# Reading side-chain swaps in a guanine deaminase minibinder

The target, guanine deaminase: MERETWMGQAVQIAFENVRDKVGGPFGALVVKDGQVVGRGRNEVTTSNDPTAHAEIQAIREACRHLETFQLNDCDLYTSCEPCPMCLGAIYWARPRNVYYACTKEDAAHVGFDDQFIYEQIVLPHEERSIPFQRIDLANKRSPFEAWSQSLDRIEY

The starting binder, 70 residues long: MTEEEKDQAIDDRMEAYFDRREENGEVTDEEYLAVAALFALRQARAQARARGITYEESKGLPAIDNMGFR

The site includes a target helix carrying V11, F15, V18 and R19, a loop from G23 to F26, and a stretch from C102 to I117. Target H53 and C83 also contribute. The binder meets this surface with two helices, the loop between them and a C-terminal tail.

All structures here are computed, and every verdict on binding is a prediction drawn from a modeled interface, not a measurement. Each variant is made from, and compared with, the best design so far, called the parent.

## 1. What do E31L, F39L and I64T do together?

The set is predicted to be strongly deleterious and is dropped. In the parent, F39 on helix 2 lies against target V18, G23, G24, P25 and F112. Binder E31 grazes target F15, while the tail's I64 meets target F116, S129 and I130. The variant cannot be placed reliably on the target, so its contacts are unknown and no single swap can be blamed.

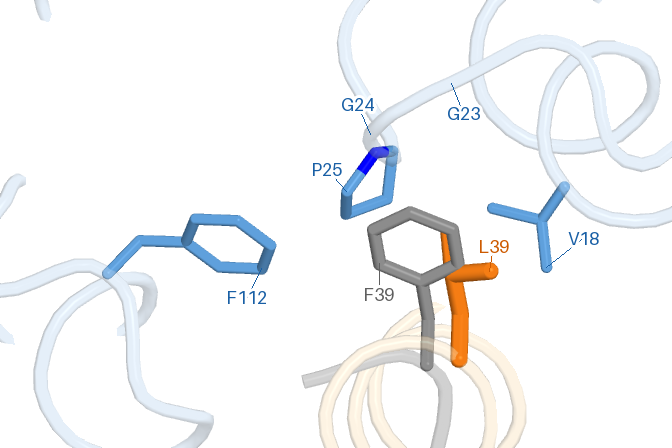
F39L is shown with the old side chain in gray, the new one in orange, and target V18, G23, G24, P25 and F112 in blue. Each close-up shows one of several predicted models, with close polar atoms joined by dashes; some don't hold up in repeat predictions, and the text doesn't count them.

## 2. How does G68V fare?

This swap is predicted to be beneficial, and the variant becomes the parent. The tail glycine only brushes target F112, whereas valine rests against it. Binder M67 also shifts from target F116 to I117, and binder I64 leaves target S129. A small branched side chain plausibly helps by covering the aromatic ring and restraining the tail.

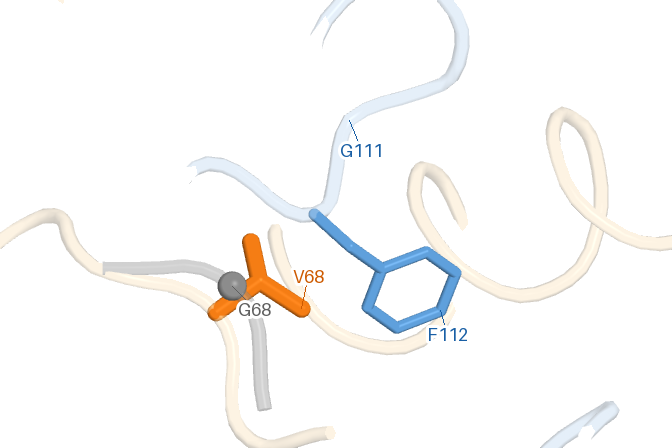
G68V appears beside target G111 and F112.

## 3. Does F39Y make a difference?

The prediction is neutral, so the parent keeps phenylalanine. Tyrosine preserves the ring's contacts and adds a hydrogen bond to the backbone of target G24. That bond may only repay the cost of taking the hydroxyl out of water.

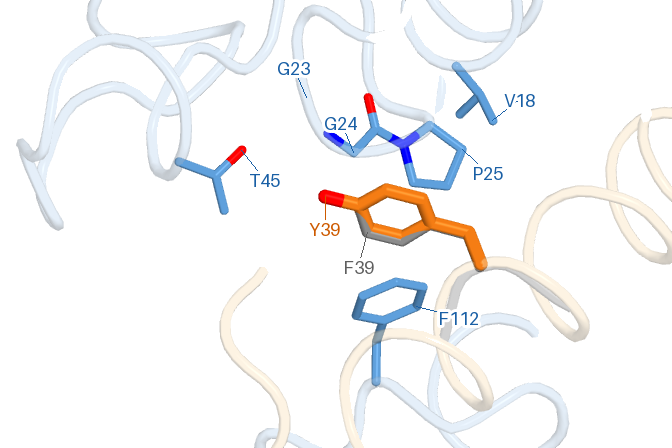
F39Y is drawn among target V18, G23, G24, P25, T45 and F112.

## 4. What follows from A40M and A63V?

A strongly deleterious effect is predicted, and neither swap is kept. In the parent, A40 on helix 2 sits against target G111 and F112, and A63 in the tail touches target F116. The variant yields no dependable model of the complex. One or both alanines may occupy a space too tight for anything larger.

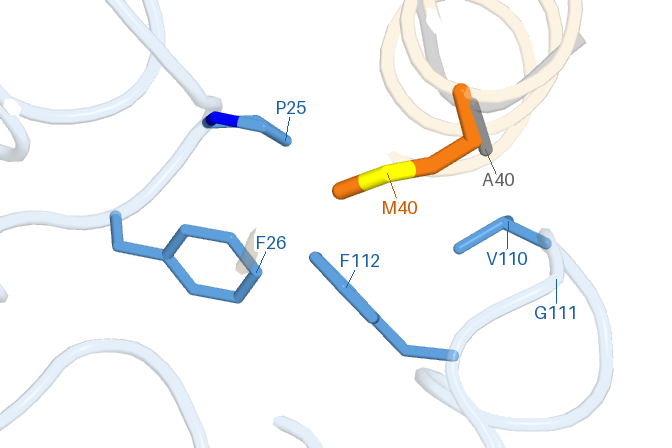
A40M is shown with target P25, F26, V110, G111 and F112.

## 5. How do A37F and V68Y compare with the parent?

They are predicted to be deleterious, so the parent stands. On helix 2, phenylalanine meets target V110 just as alanine does. Tyrosine gives up valine's contact with target F112 and finds no stable partner, while binder I64 and M67 lose target I130 and I117, respectively. The losses point toward the tail, although the swaps are not separated.

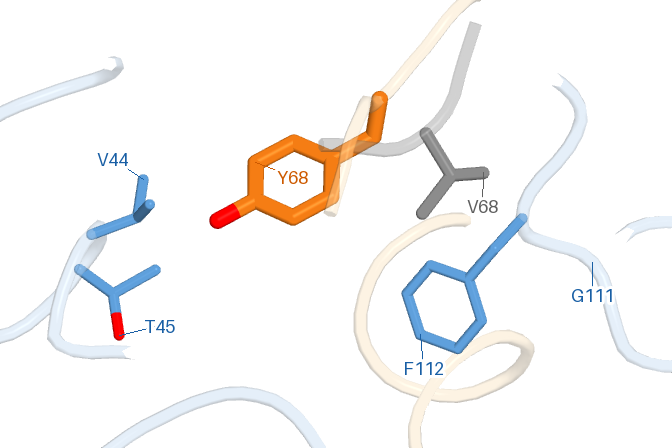
V68Y appears with target V44, T45, G111 and F112.

## 6. What happens with D29Q, F39Y and F69L?

The combination is predicted to be beneficial, and all three swaps carry forward. On helix 2, glutamine reaches target C102, where aspartate has no lasting contact. Binder Y39 again hydrogen-bonds to the target G24 backbone, and tail position 69 skims target F112 with either side chain. Since F39Y alone is neutral, the gain probably involves the other swaps or their interplay with it.

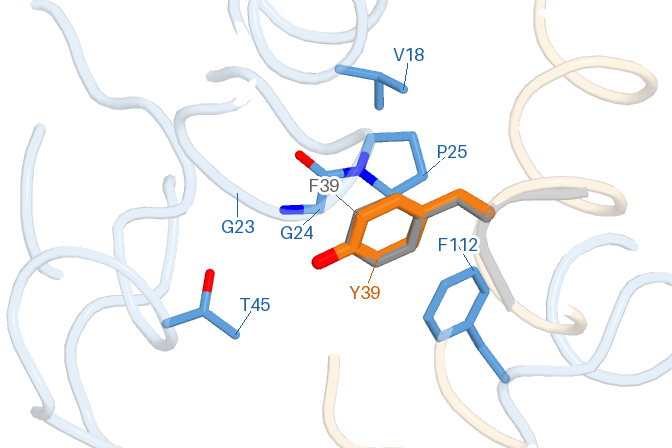
F39Y is seen with target V18, G23, G24, P25, T45 and F112.

## 7. What is the effect of E31Y?

E31Y is predicted to be deleterious and is set aside. Glutamate and tyrosine alike make only glancing contact with target F15 from helix 2, so the contacts do not explain this result.

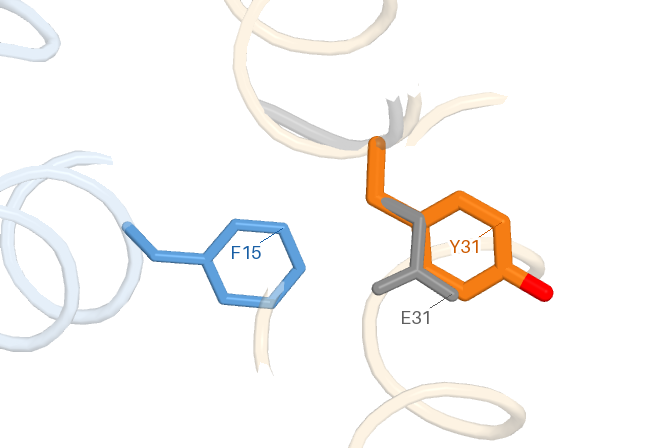
E31Y is drawn beside target F15.

## 8. Does A37Y change the outlook?

This one is predicted to be neutral, and alanine stays. Tyrosine touches target V110 without gaining another partner. Position 37 evidently has room for a ring, which hints that V68Y is the costlier swap in variant 5.

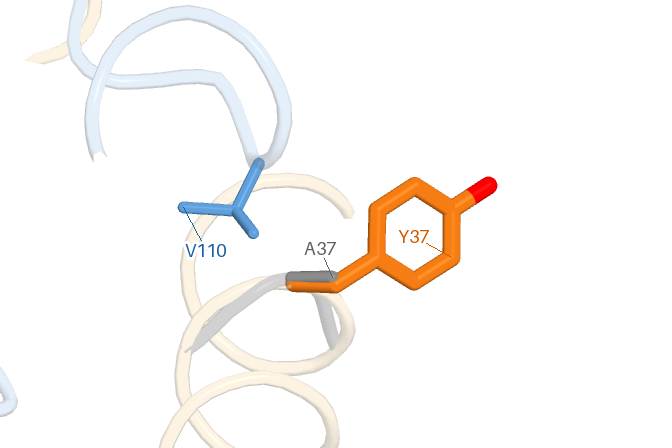
A37Y is shown next to target V110.

## 9. What comes of pairing V68Y with R70N?

The pair is predicted to be deleterious and goes no further. The binder's last residue, R70, lies against target F26, H53, C83 and F112. It also forms a salt bridge with target D114 and a hydrogen bond to the target E81 backbone. The shorter, uncharged asparagine retains only contact with target H53 and a bond from its own backbone to target N42. Binder Y68 again misses target F112, so either swap could contribute.

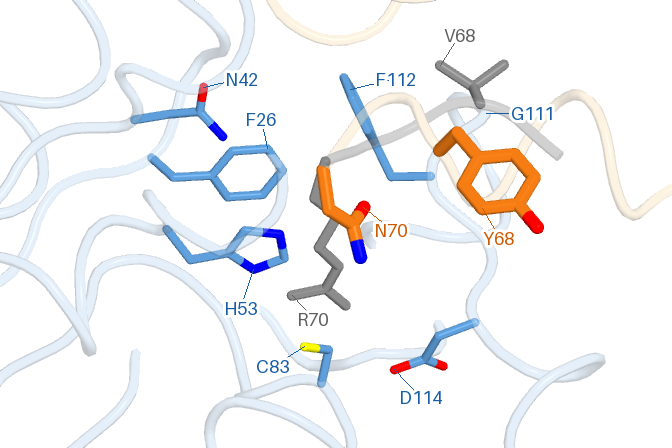
R70N and V68Y appear with target F26, N42, H53, C83, G111, F112 and D114.

## 10. How does M67R turn out?

The prediction is deleterious, so methionine remains. In the parent's tail it covers target F116 and I117. Arginine settles on neither, and binder A63 also loses target F116. A charged group is probably a poor match for this nonpolar patch.

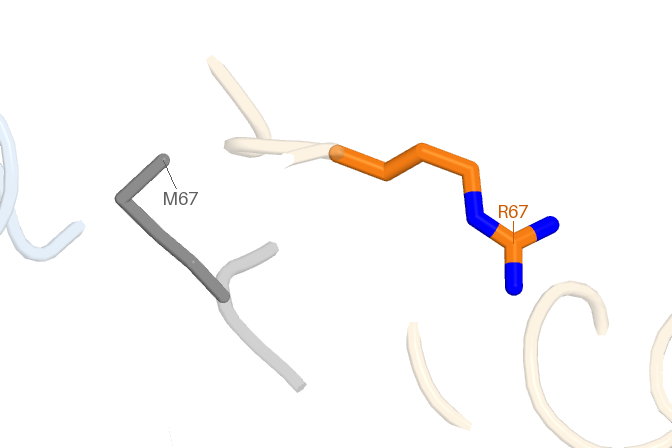
M67R is shown with the old binder laid onto the new pose and no target residue near enough to draw.

## 11. What does R70L do?

Leucine here is predicted to be deleterious and is not adopted. It keeps contact with target F26 and F112 but loses target H53 and C83, along with the hydrogen bonds and the salt bridge. This single swap suggests that a hydrophobic side chain cannot replace arginine's reach and positive charge.

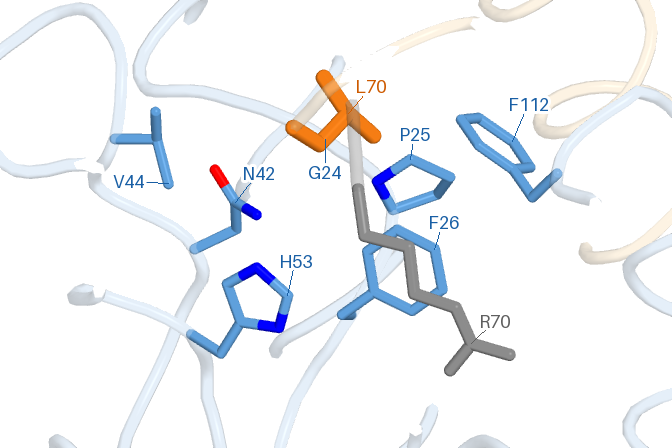
R70L is drawn with target G24, P25, F26, N42, V44, H53 and F112.

## 12. Where do R21S, L33W and V68N lead?

Together they are predicted to be deleterious, leaving the parent in place. On helix 1, serine still touches target F15 but lacks arginine's hydrogen bond to target Q12 and salt bridge with target E16. On helix 2, tryptophan adds target D106 and A107 to leucine's partners, C102 and V110. Asparagine stays against target F112 and bonds to the target G111 backbone.

Elsewhere, binder V27, Q29 and Y32 lose packing against target V11, C102 and S79, respectively. The new contacts apparently fail to offset the losses.

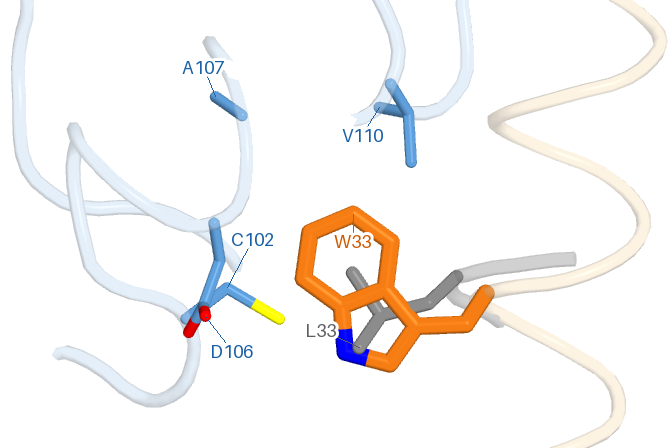
L33W appears among target C102, D106, A107 and V110.

## 13. How do R20D and R21Y fare?

These helix 1 swaps are predicted to be beneficial, and both join the parent. Position 20 has no persistent target contact before or after. Binder R21 pairs with target E16 but also sits near the positive charge of target R19. Tyrosine removes that repulsion, lies against target F15 and E16, and hydrogen-bonds to the latter. Binder E22 gains a salt bridge with target R19.

Both swaps remove positive charge, which may suit this part of the target, but neither can be credited alone.

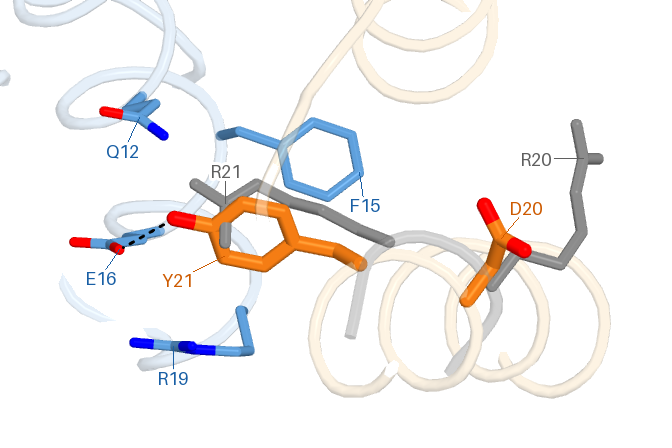
R21Y and R20D are shown with target Q12, F15, E16 and R19.

## 14. What is the effect of M67L?

A neutral outcome is predicted, and the parent is unchanged. Leucine keeps methionine's contact with target I117 while losing target F116. Set beside M67R, this suggests that nonpolar character matters more here than exact shape.

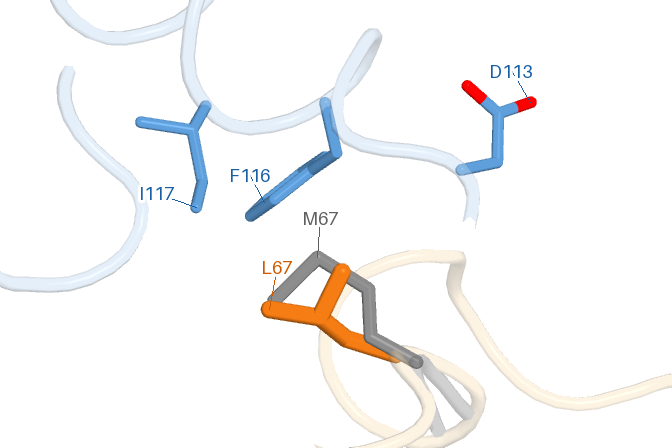
M67L is drawn near target D113, F116 and I117.

## 15. What happens with Y32R and L33I?

The variant is predicted to be deleterious and is discarded. On helix 2, binder Y32 nestles among target V11, A14, P25, S79 and C102, hydrogen-bonding to S79 and the P25 backbone. Arginine loses those bonds and meets only target V11 and F15. Isoleucine leaves target C102 and merely grazes target V110. Losing tyrosine's fit in this largely nonpolar pocket is a likely cause, though L33I may share the blame.

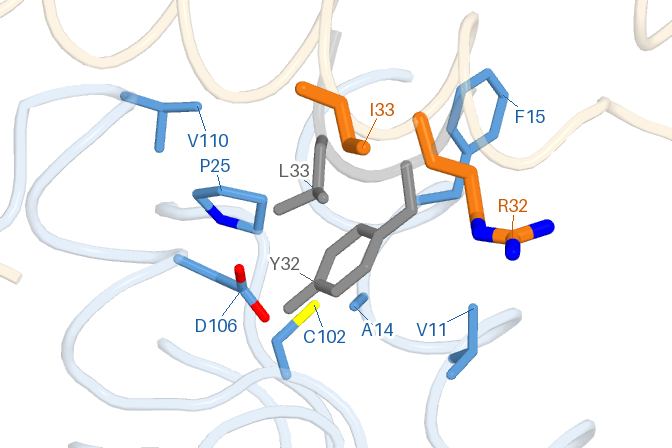
Y32R and L33I appear with target V11, A14, F15, P25, C102, D106 and V110.

## 16. How do F18I and A37I compare with the parent?

They are predicted to be strongly deleterious, and neither carries forward. On helix 1, binder F18 spans target F15, V18 and R19, of which isoleucine reaches only R19. Position 37 still touches target V110, but binder L33 loses that contact and binder M67 loses target F116. The missing ring is a plausible cause, although a β-branched residue at 37 could also disturb helix 2.

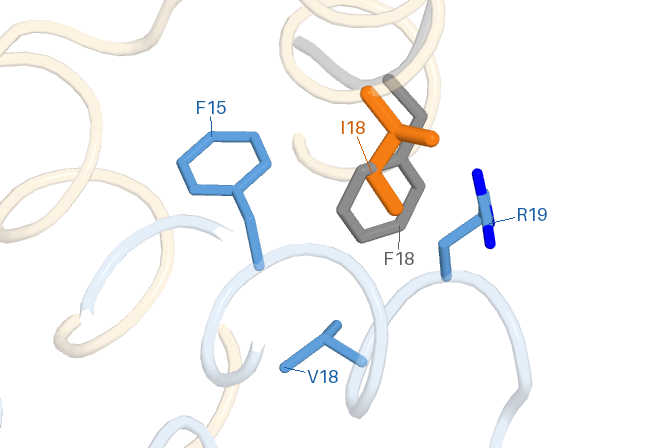
F18I is shown beside target F15, V18 and R19.

## 17. What do Q29E, I64R and M67W do together?

The net effect is predicted to be neutral, so the parent stays. Glutamate gives up target C102 and sits near the like charge of target D106. Arginine keeps target F116 but loses I130, while tryptophan keeps target I117 but loses F116. These losses do not explain the unchanged outcome, though they suggest some tolerance at these positions.

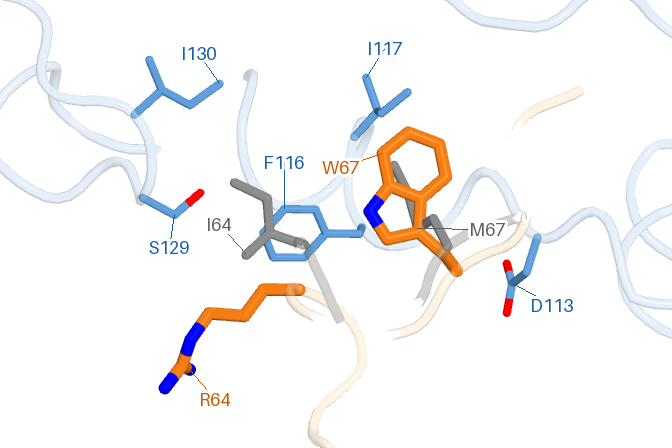
M67W and I64R are drawn with target D113, F116, I117, S129 and I130.

## 18. What follows from F18L, E31D and Y39T?

The prediction is strongly deleterious, and the set is rejected. Leucine retains target F15 and R19 but loses target V18. Threonine retains target P25 and F112 but loses target V18, G23 and G24, including the hydrogen bond. Position 31 still only brushes target F15. Although binder M14 now reaches target V18, it probably cannot stand in for the two missing rings.

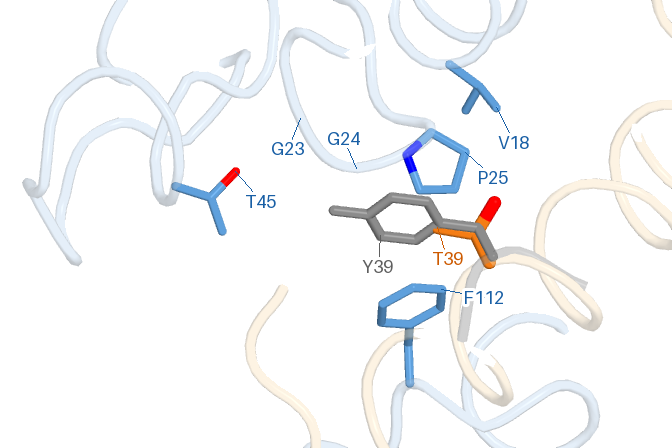
Y39T appears among target V18, G23, G24, P25, T45 and F112.

## 19. How do A9E, E26T and A36M turn out?

They are predicted to be neutral and are not retained. Position 9 on helix 1 and position 26 in the connecting loop make no sustained target contact in either form. On helix 2, methionine keeps alanine's contact with target P25 and adds target A107, V110 and F112. Binder Q29 and L33 meanwhile lose target C102 and V110, respectively, so gains and losses may cancel.

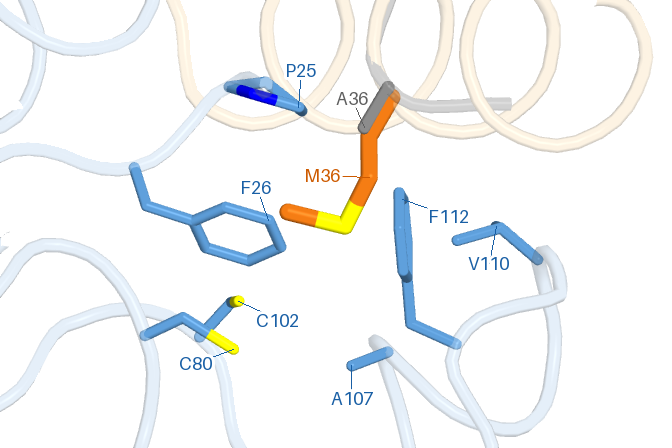
A36M is shown with target P25, F26, C80, C102, A107, V110 and F112.

## What this target wants from a binder

The best design overall is variant 13, predicted to bind far better than the start. It carries R20D, R21Y, D29Q, F39Y, G68V and F69L.

Its sequence: MTEEEKDQAIDDRMEAYFDDYEENGEVTQEEYLAVAALYALRQARAQARARGITYEESKGLPAIDNMVLR

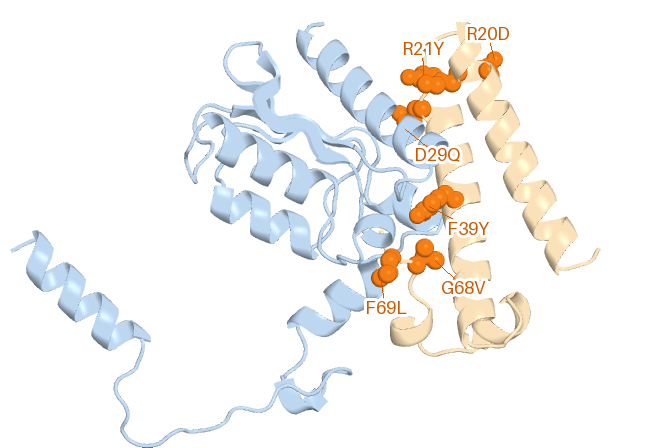
The final complex shows the target in pale blue, the binder in pale orange, and side chains that differ from the start as orange spheres.

The predictions favor aromatic side chains on the binder's helices: F18 across target F15 and V18, Y32 in the pocket by target P25 and S79, and phenylalanine or tyrosine at 39 over target G23 to P25. Variants replacing these rings with nonaromatic residues all fare worse, though each also carries other swaps. Near target E16 and R19, the favored pairing is binder D20 with Y21.

In the tail, the predictions favor arginine at 70 reaching target D114, a compact valine at 68 against target F112, and a nonpolar residue at 67 beside target I117. Each of these preferences has support from a single swap.

They argue against arginine at 67, shorter uncharged residues at 70, tyrosine at 31 and probably at 68, and enlarging binder A40 and A63 together. Extra bulk at 36 or 37 can be tolerated, but brings no predicted gain in these variants.